# Designing a minibinder for a DUF1902 domain-containing protein

The target, a DUF1902 domain-containing protein from Streptosporangiaceae: MTAHRLTFKVTRSRALDTGEDVWVALAVGAPGSVSGESLAELVEEVEAVKHFCLGLPKETPVSVEYVYELPGLPQDVLTSYRRERAHLDESARAIAVRLREAGLSERDSAMLLDVPESRTDLLERSA

The starting binder, a helical minibinder of 65 residues: MPAIVKQFFENLRRYLNSLKPSEHREALVYARRQLLEMLKRVPSERDKAEAIRAFIELAEEFLSQ

In silico complex, binder last:
């Protein structure tokens, strides 16, 4: 099975008609662009178009990577932080499975992993 | 026509073929918006006109029986 990845370059821009700052995402090496008033809105728009951008069926898994280009912040710093965090989250999920198999509660598992109980995406089997 | 625009149409066709016919109209509305944004970065008015004509033809193909 081929892993599909799509990278978006994310910048701030100013809307000429409103004077408000907006987020703009441009696909790298594929067609596609979206905008949003917040990053949450931007991510929703990206998730809505990612299969279209690659010409893939809706059921095909697509991993999206964001590269933020902000003034005064080297672009690889934030990207590296987010990649390391994702890697730690993957490790935490794997450990949490083992802790559940050992019979530990989610509360004790959260304590051992040094994460809040609210991180149910890490502590539960299916999020 | 620029390479990125050709890739857009190749990907759009594959995507539309993965959808039920009842979903084509909504997908084409979305695709039109994406094309127009992409064309803002295309300097040639001839290439823009060519791309718009290609989109209209593709839309007619998928929306007709």
């Amino acid at each position: 099975m081929t892993a599909h990845r799509l990278t978006f370059k994310v910048t701030r821009s100013r809307a000429l008609d409103t004077g408000e700052d907006v987020w703009v995402a441009l696909a790298v090496g594929a067609p596609g662009s979206v905008s949003g008033e917040s990053l949450a809105e931007l991510v929703e728009e990206v998730e809505a178009v990612k299969h279209f951008c690659l010409g893939l069926p809706k059921e095909t898994p697509v991993s999206v990577e964001y590269v933020y280009e902000l003034p005064g912040l080297p672009q690889d710093v934030l990207t590296s932080y987010r990649r390391e965090r994702a890697h730690l989250d993957e490790s935490a999920r794997a450990i949490a499975v083992r802790l559940r198999e050992a019979g530990l509660s989610e509360r004790d598992s959260a304590m051992l992993l040094d994460v809040p109980e609210s991180r149910t995406d890490l502590l539960e089997r299916s999020a | 026509m620029p390479a990125i625009v050709k890739q857009f149409f190749e990907n759009l066709r594959r995507y539309l073929n993965s959808l039920k016919p009842s979903e084509h109209r909504e997908a084409l509305v979305y695709a039109r918006r994406q094309l127009l944004e992409m064309l803002k970065r295309v300097p040639s008015e001839r290439d823009k006109a060519e791309a718009i004509r290609a989109f209209i033809e593709l839309a007619e193909e998928f929306l007709s029986q």

The site on the target includes a helix running through Glu45 to Leu54, a loop from Gly55 to Lys58, a loop around Pro31, and strand residues including Ser33 to Ser35. Below, target residues are labelled as such, and all others belong to the binder.

Every structure and binding effect here is a computational judgment of a modelled interface, with nothing measured. The starting design is the first running best. It cannot be placed reliably on the target, so its contacts are unknown.

## Phe8 to Asp, Ala31 to Arg

Phe8 lies in the first helix and Ala31 in the second. In what direction, if any, would aspartate in place of Phe8 and arginine in place of Ala31 move binding?

Prediction: Downward. The placement stays uncertain, so contacts cannot explain the decline, though charges are often costly at nonpolar positions.

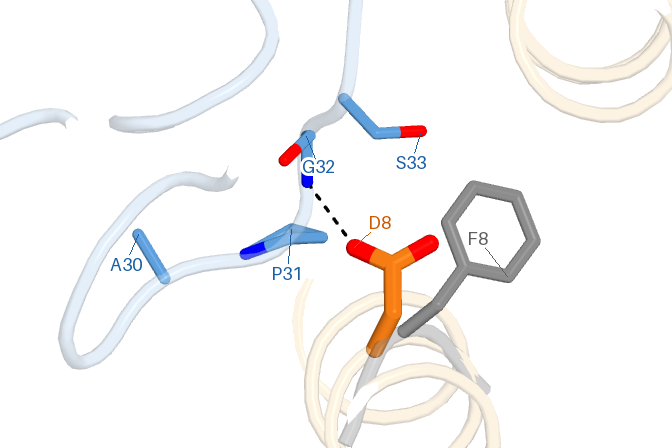
Phe8 to Asp near target Ala30 to Ser33, with the old binder overlaid on the new pose, the old side chain gray, the new orange and target residues blue. Dashes in these pictures mark polar contacts in a single prediction; the text goes by what most predictions agree on, which may be fewer bonds.

## Leu12 to Trp, Arg14 to Gln

What is the expected binding outcome of tryptophan in place of Leu12 and glutamine in place of Arg14, both in the first helix?

Prediction: Probably diminished binding. The pair adds bulk and removes a charge, but without a dependable pose the cause is unclear.

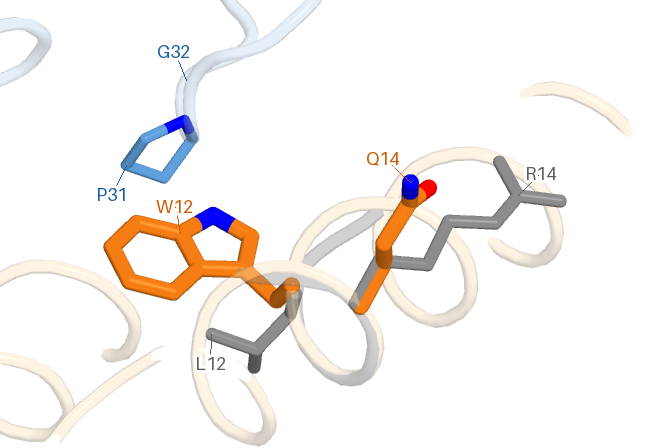
Leu12 to Trp and Arg14 to Gln near target Pro31 and Gly32, with the old binder overlaid.

## Asn11 to Val, Tyr15 to Ile

How would valine in place of Asn11 and isoleucine in place of Tyr15, a turn apart in the first helix, affect binding strength?

Prediction: It decreases. No trustworthy contacts emerge. Both new side chains branch near the backbone and cannot form hydrogen bonds, and either trait might contribute.

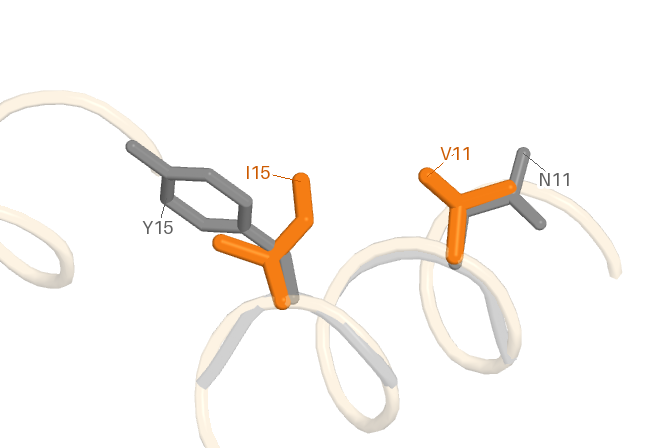
Asn11 to Val and Tyr15 to Ile, with the old binder overlaid and no target residue close enough to draw.

## Lys6 to Glu

Will glutamate in place of Lys6, a charge reversal in the first helix, let the binder engage the target more strongly?

Prediction: No, about as strongly. The pose remains unresolved, and the starting design is kept.

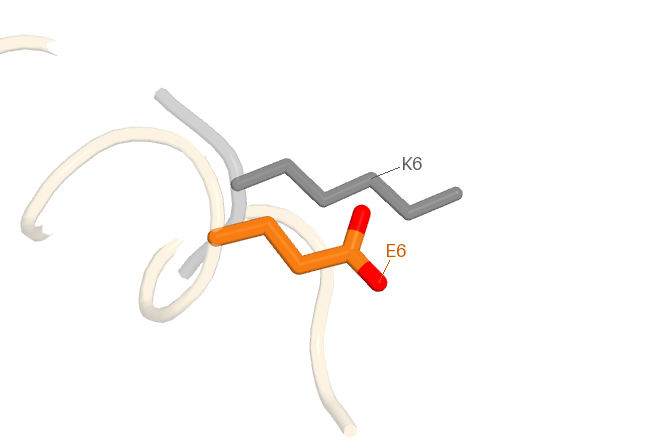
Lys6 to Glu, with no target residue close enough to draw.

## Tyr30 to Trp, Ala31 to Gly

Which way, if any, would tryptophan in place of Tyr30 and glycine in place of Ala31, neighbours in the second helix, move binding?

Prediction: Downward. The binder still finds no definite position. Glycine may loosen the helix, or the larger ring may fit poorly.

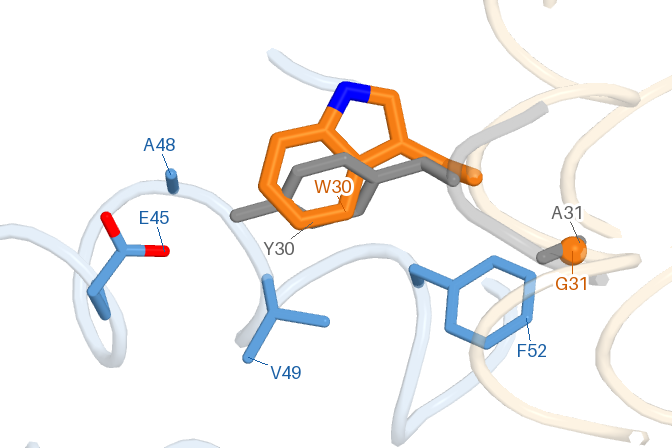
Tyr30 to Trp and Ala31 to Gly beside target Glu45, Ala48, Val49 and Phe52.

## Glu37 to Ser

What binding outcome is expected from serine in place of Glu37, in the second helix?

Prediction: Probably unchanged binding. With the placement still in doubt, this says little about the position, and the starting design stays.

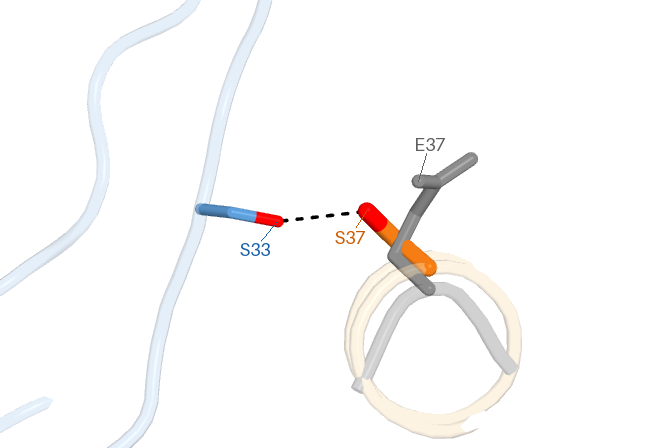
Glu37 to Ser beside target Ser33.

## Phe8 to Met, His24 to Phe

What impact would methionine in place of Phe8, in the first helix, and phenylalanine in place of His24, in the second, have on binding strength?

Prediction: It increases, and this candidate becomes the running best. A well-defined pose appears, with Met8 resting against target Pro31 and Phe52. Flexible methionine plausibly suits that nonpolar patch. Phe24 makes no lasting target contact but could act through the binder's fold, so the credit cannot be divided.

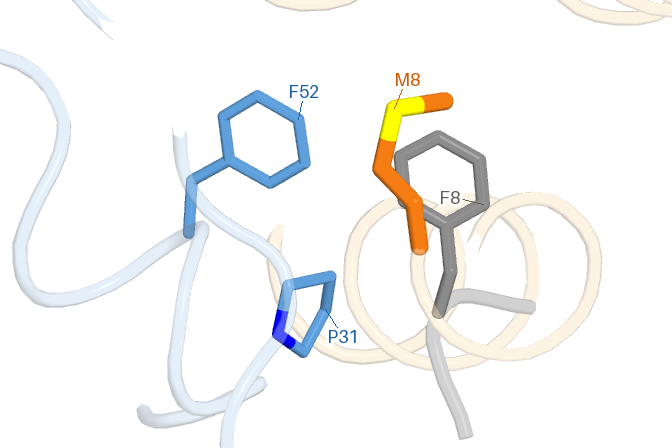
Phe8 to Met beside target Pro31 and Phe52.

## Leu12 to Ile, Tyr30 to Arg

Leu12 lies against target Phe52, and Tyr30 against target Ala48 and Val49. Will isoleucine in place of Leu12 and arginine in place of Tyr30 strengthen engagement?

Prediction: No, it weakens. The pose becomes uncertain again. Both changes reshape side chains that cover the target helix's nonpolar face, and either could spoil the fit.

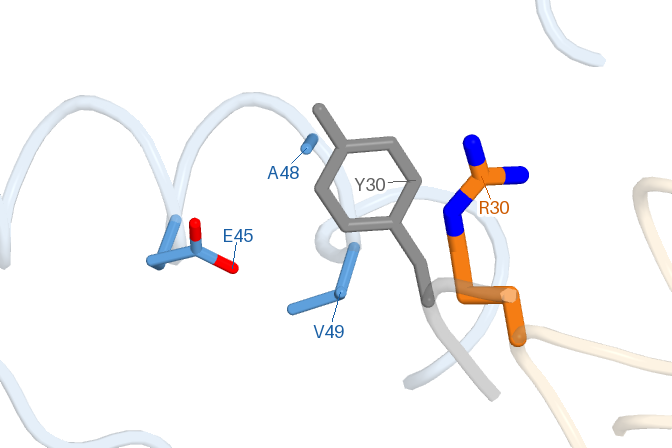
Tyr30 to Arg beside target Glu45, Ala48 and Val49.

## Gln7 to Ile, Glu23 to Arg

Gln7 touches target Pro31, while Glu23, in the second helix, forms a salt bridge with target Lys58. Where would isoleucine in place of Gln7 and arginine in place of Glu23 take binding?

Prediction: Sharply downward. No reliable placement remains. Arginine would face a like charge on target Lys58, a likely penalty, although Ile7 may also contribute.

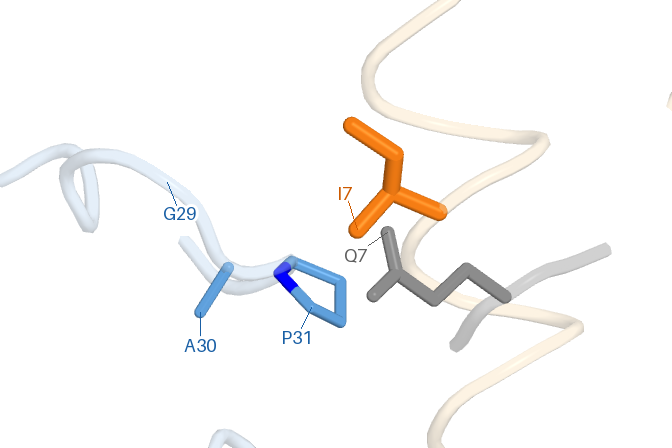
Gln7 to Ile beside target Gly29, Ala30 and Pro31.

## Asn11 to Ile, Glu37 to Ser

Asn11 hydrogen-bonds to the backbone of target Cys53 and touches target Leu54 and Gly55. Glu37 meets target Ser33. What is the expected outcome of isoleucine in place of Asn11 and serine in place of Glu37?

Prediction: Probably much diminished binding, with the pose no longer clear. Isoleucine cannot supply that hydrogen bond, making it a suspect. Ser37 was neutral earlier, but only in a binder without a defined interface.

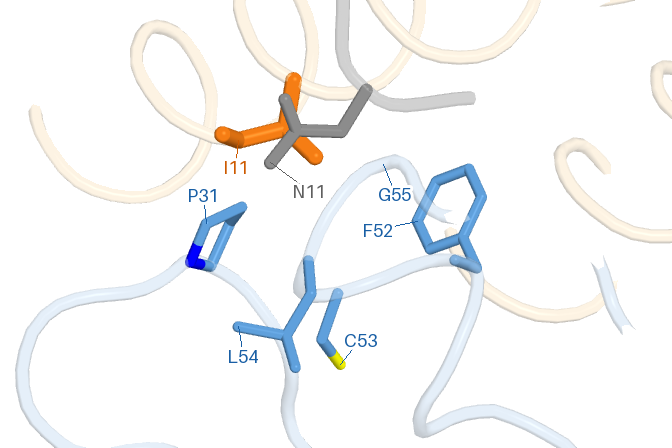
Asn11 to Ile beside target Pro31 and Phe52 to Gly55.

## Asn17 to Glu, Tyr30 to His

Asn17, in the first helix, has no persistent target contact, and Tyr30 covers target Ala48 and Val49. How would glutamate in place of Asn17 and histidine in place of Tyr30 affect binding strength?

Prediction: It increases greatly, and both changes join the running best. His30 hydrogen-bonds to target Glu45 while still touching target Val49, so its compact polar ring seems to serve both kinds of surface. Glu17 makes no regular target contact, though an indirect contribution is possible.

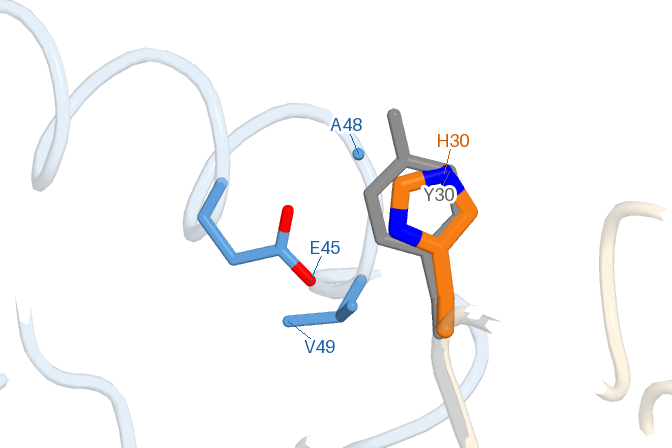
Tyr30 to His beside target Glu45, Ala48 and Val49.

## Asn11 to Gln, Glu23 to Trp

Asn11 still bonds to the backbone of target Cys53, and Glu23 pairs with target Lys58. Will glutamine in place of Asn11 and tryptophan in place of Glu23 tighten engagement?

Prediction: No, it becomes far weaker. The binder loses its defined position. Glutamine keeps the amide but may overreach its partner, while tryptophan cannot form the salt bridge.

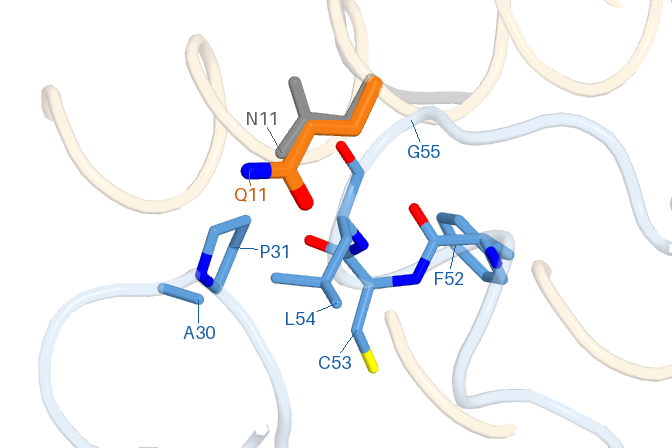
Asn11 to Gln, overlaid on the earlier design's pose, beside target Pro31 and Phe52 to Gly55.

## Tyr15 to Phe, His30 to Lys

Tyr15 nestles against target His51, Phe52 and Lys58, and His30 engages target Glu45 and Val49. In what direction, if any, would phenylalanine in place of Tyr15 and lysine in place of His30 move binding?

Prediction: Steeply downward. Phe15 keeps the same neighbours, but Lys30 only grazes target Ala48. A positive charge appears to be no substitute for histidine's fit, though the missing tyrosine hydroxyl may matter too.

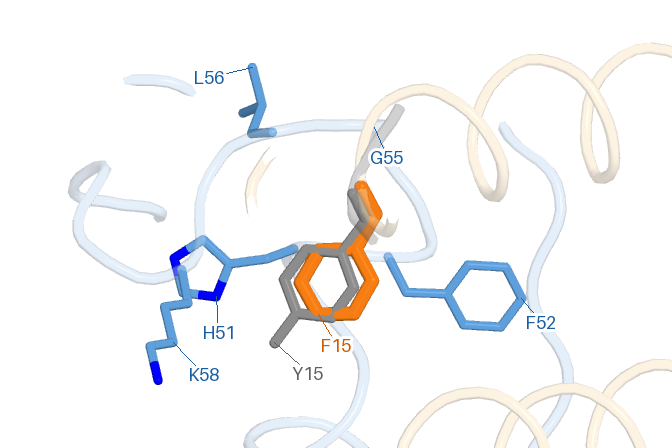
Tyr15 to Phe beside target His51, Phe52 and Lys58.

## His30 to Leu

What is the expected outcome of leucine in place of His30 alone, where the ring bonds to target Glu45 and touches target Val49?

Prediction: Probably diminished binding. Leu30 merely brushes target Ala48, and both earlier contacts disappear. This single change shows that histidine matters in the model, probably for its hydrogen bond and shape together.

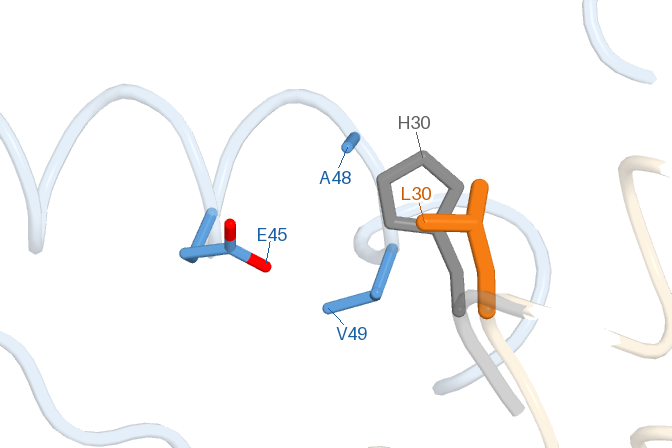
His30 to Leu beside target Glu45, Ala48 and Val49.

## Ser18 to Trp, Glu23 to Gln

Ser18, late in the first helix, touches target Pro57, and Glu23 pairs with target Lys58. What impact would tryptophan in place of Ser18 and glutamine in place of Glu23 have on binding strength?

Prediction: It falls substantially, and the placement turns doubtful. Tryptophan may crowd the target loop, while glutamine keeps glutamate's shape without its charge.

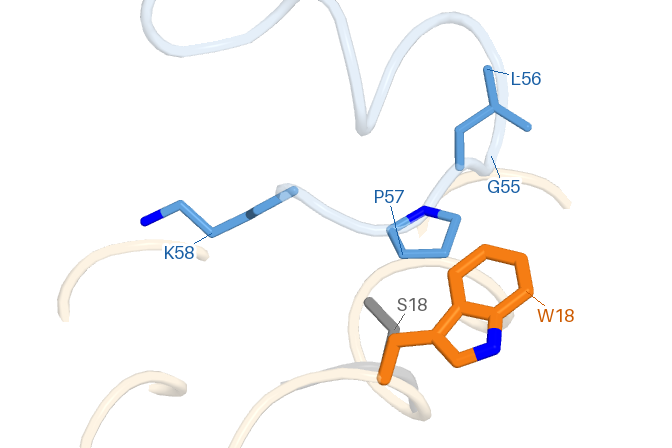
Ser18 to Trp beside target Gly55 to Lys58.

## Asn11 to Val, His30 to Leu

Asn11 and His30 hydrogen-bond to target Cys53 and Glu45, respectively. Will valine in place of Asn11 and leucine in place of His30 let the binder engage more strongly?

Prediction: No, far less strongly. Val11 touches target Pro31, Cys53 and Leu54, and Leu30 meets target Val49, but both hydrogen bonds vanish. Arg14 also leaves target Gly55, and Gln34 leaves target Gly32 and Ser33. The drop exceeds that with Leu30 alone, suggesting that nonpolar contact cannot replace Asn11's bond.

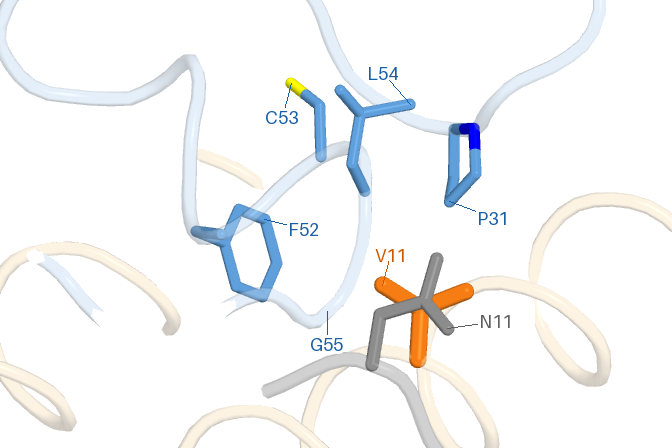
Asn11 to Val beside target Pro31 and Phe52 to Gly55.

## Gln34 to Thr

Gln34, in the second helix, touches target Gly32, Ser33 and Phe52 and hydrogen-bonds to the backbone of that serine. Which way, if any, would threonine in place of Gln34 move binding?

Prediction: Upward, and the change enters the running best. Thr34 gives up the hydrogen bond but stays against target Gly32 and Phe52. Asn11 gains packing against target Cys53, and Met38 against target Gly32, so the shorter side chain may let the surfaces settle closer.

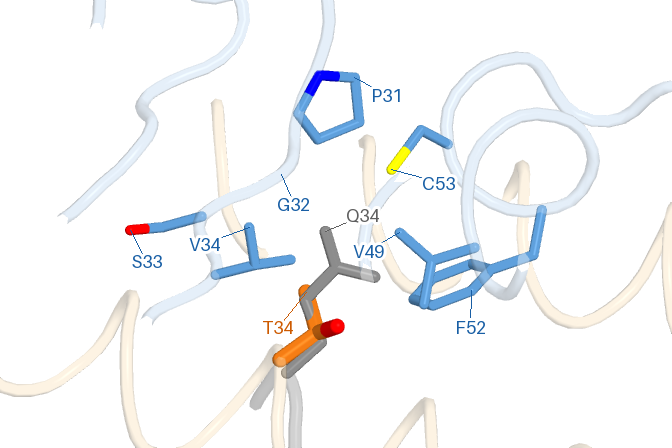
Gln34 to Thr beside target Gly32, Ser33 and Phe52.

## Arg41 to Phe

Arg41, in the second helix, hydrogen-bonds to target Ser33. What binding outcome is expected from phenylalanine in place of Arg41?

Prediction: Probably unchanged binding, so Arg41 stays. Phe41 only skims target Leu26 and Ser33, while Arg33 gains contact with target Glu45. The lost bond may be dispensable, or offset by these contacts.

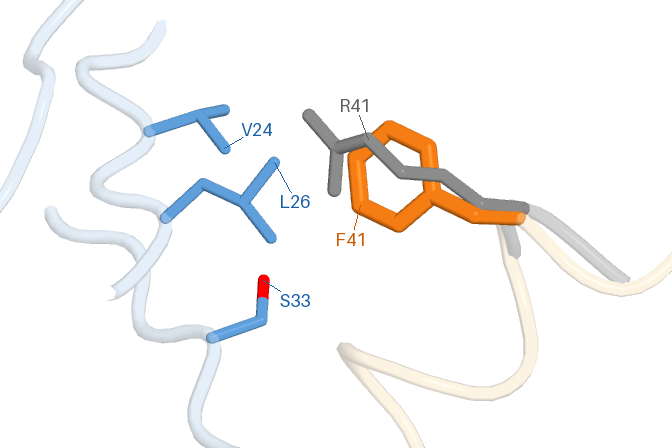
Arg41 to Phe beside target Val24, Leu26 and Ser33.

## Met8 to Val, His30 to Leu

Met8 rests on target Pro31 and Phe52. His30 bonds to target Glu45 and also touches target Ala48 and Val49. How would valine in place of Met8 and leucine in place of His30 affect binding strength?

Prediction: It decreases. Val8 keeps both neighbours, but Leu30 retains only target Ala48, and Glu37 loses a hydrogen bond to target Ser35. Leucine was unfavorable by itself earlier, so valine's share is unclear.

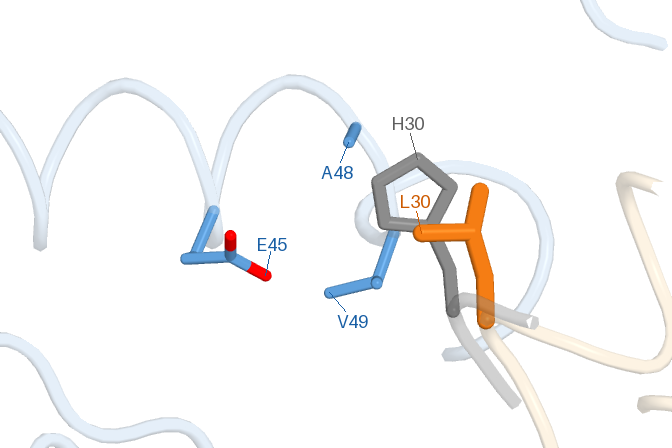
His30 to Leu beside target Glu45, Ala48 and Val49.

## The resulting design and its interface

The overall best carries Met8, Glu17, Phe24, His30 and Thr34. It has a confidently modelled interface and is predicted to bind far better than the start.

Its sequence: MPAIVKQMFENLRRYLESLKPSEFREALVHARRTLLEMLKRVPSERDKAEAIRAFIELAEEFLSQ

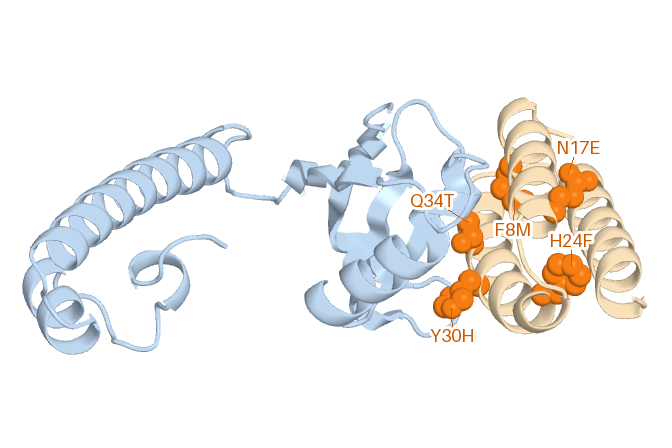
The whole final complex, with the target pale blue, the binder pale orange and side chains that differ from the start as orange spheres.

What does this target want from a binder? The predictions favor nonpolar cover for target Pro31 and Phe52, supplied by Ile4, Met8, Leu12, Ala31 and Met38, with the ring of Tyr15 against target His51, Phe52 and Lys58. A compact threonine at position 34 is preferred to glutamine, even at the cost of a hydrogen bond.

Around that patch, they favor well-fitted polar groups: histidine at 30 for target Glu45, asparagine at 11 for the backbone of target Cys53, and glutamate at 23 for target Lys58. The case for histidine is the most direct, since positions 11 and 23 are only ever changed alongside others. Arg33 adds a salt bridge to target Glu45, and Glu37 a hydrogen bond to target Ser35, while position 41 tolerates phenylalanine as well as arginine.

The predictions argue against leucine at 30. Less certainly, because the changes come in pairs, they discourage long positive side chains there, nonpolar or longer ones at 11, loss of the negative charge at 23, and tryptophan at 18 beside target Pro57.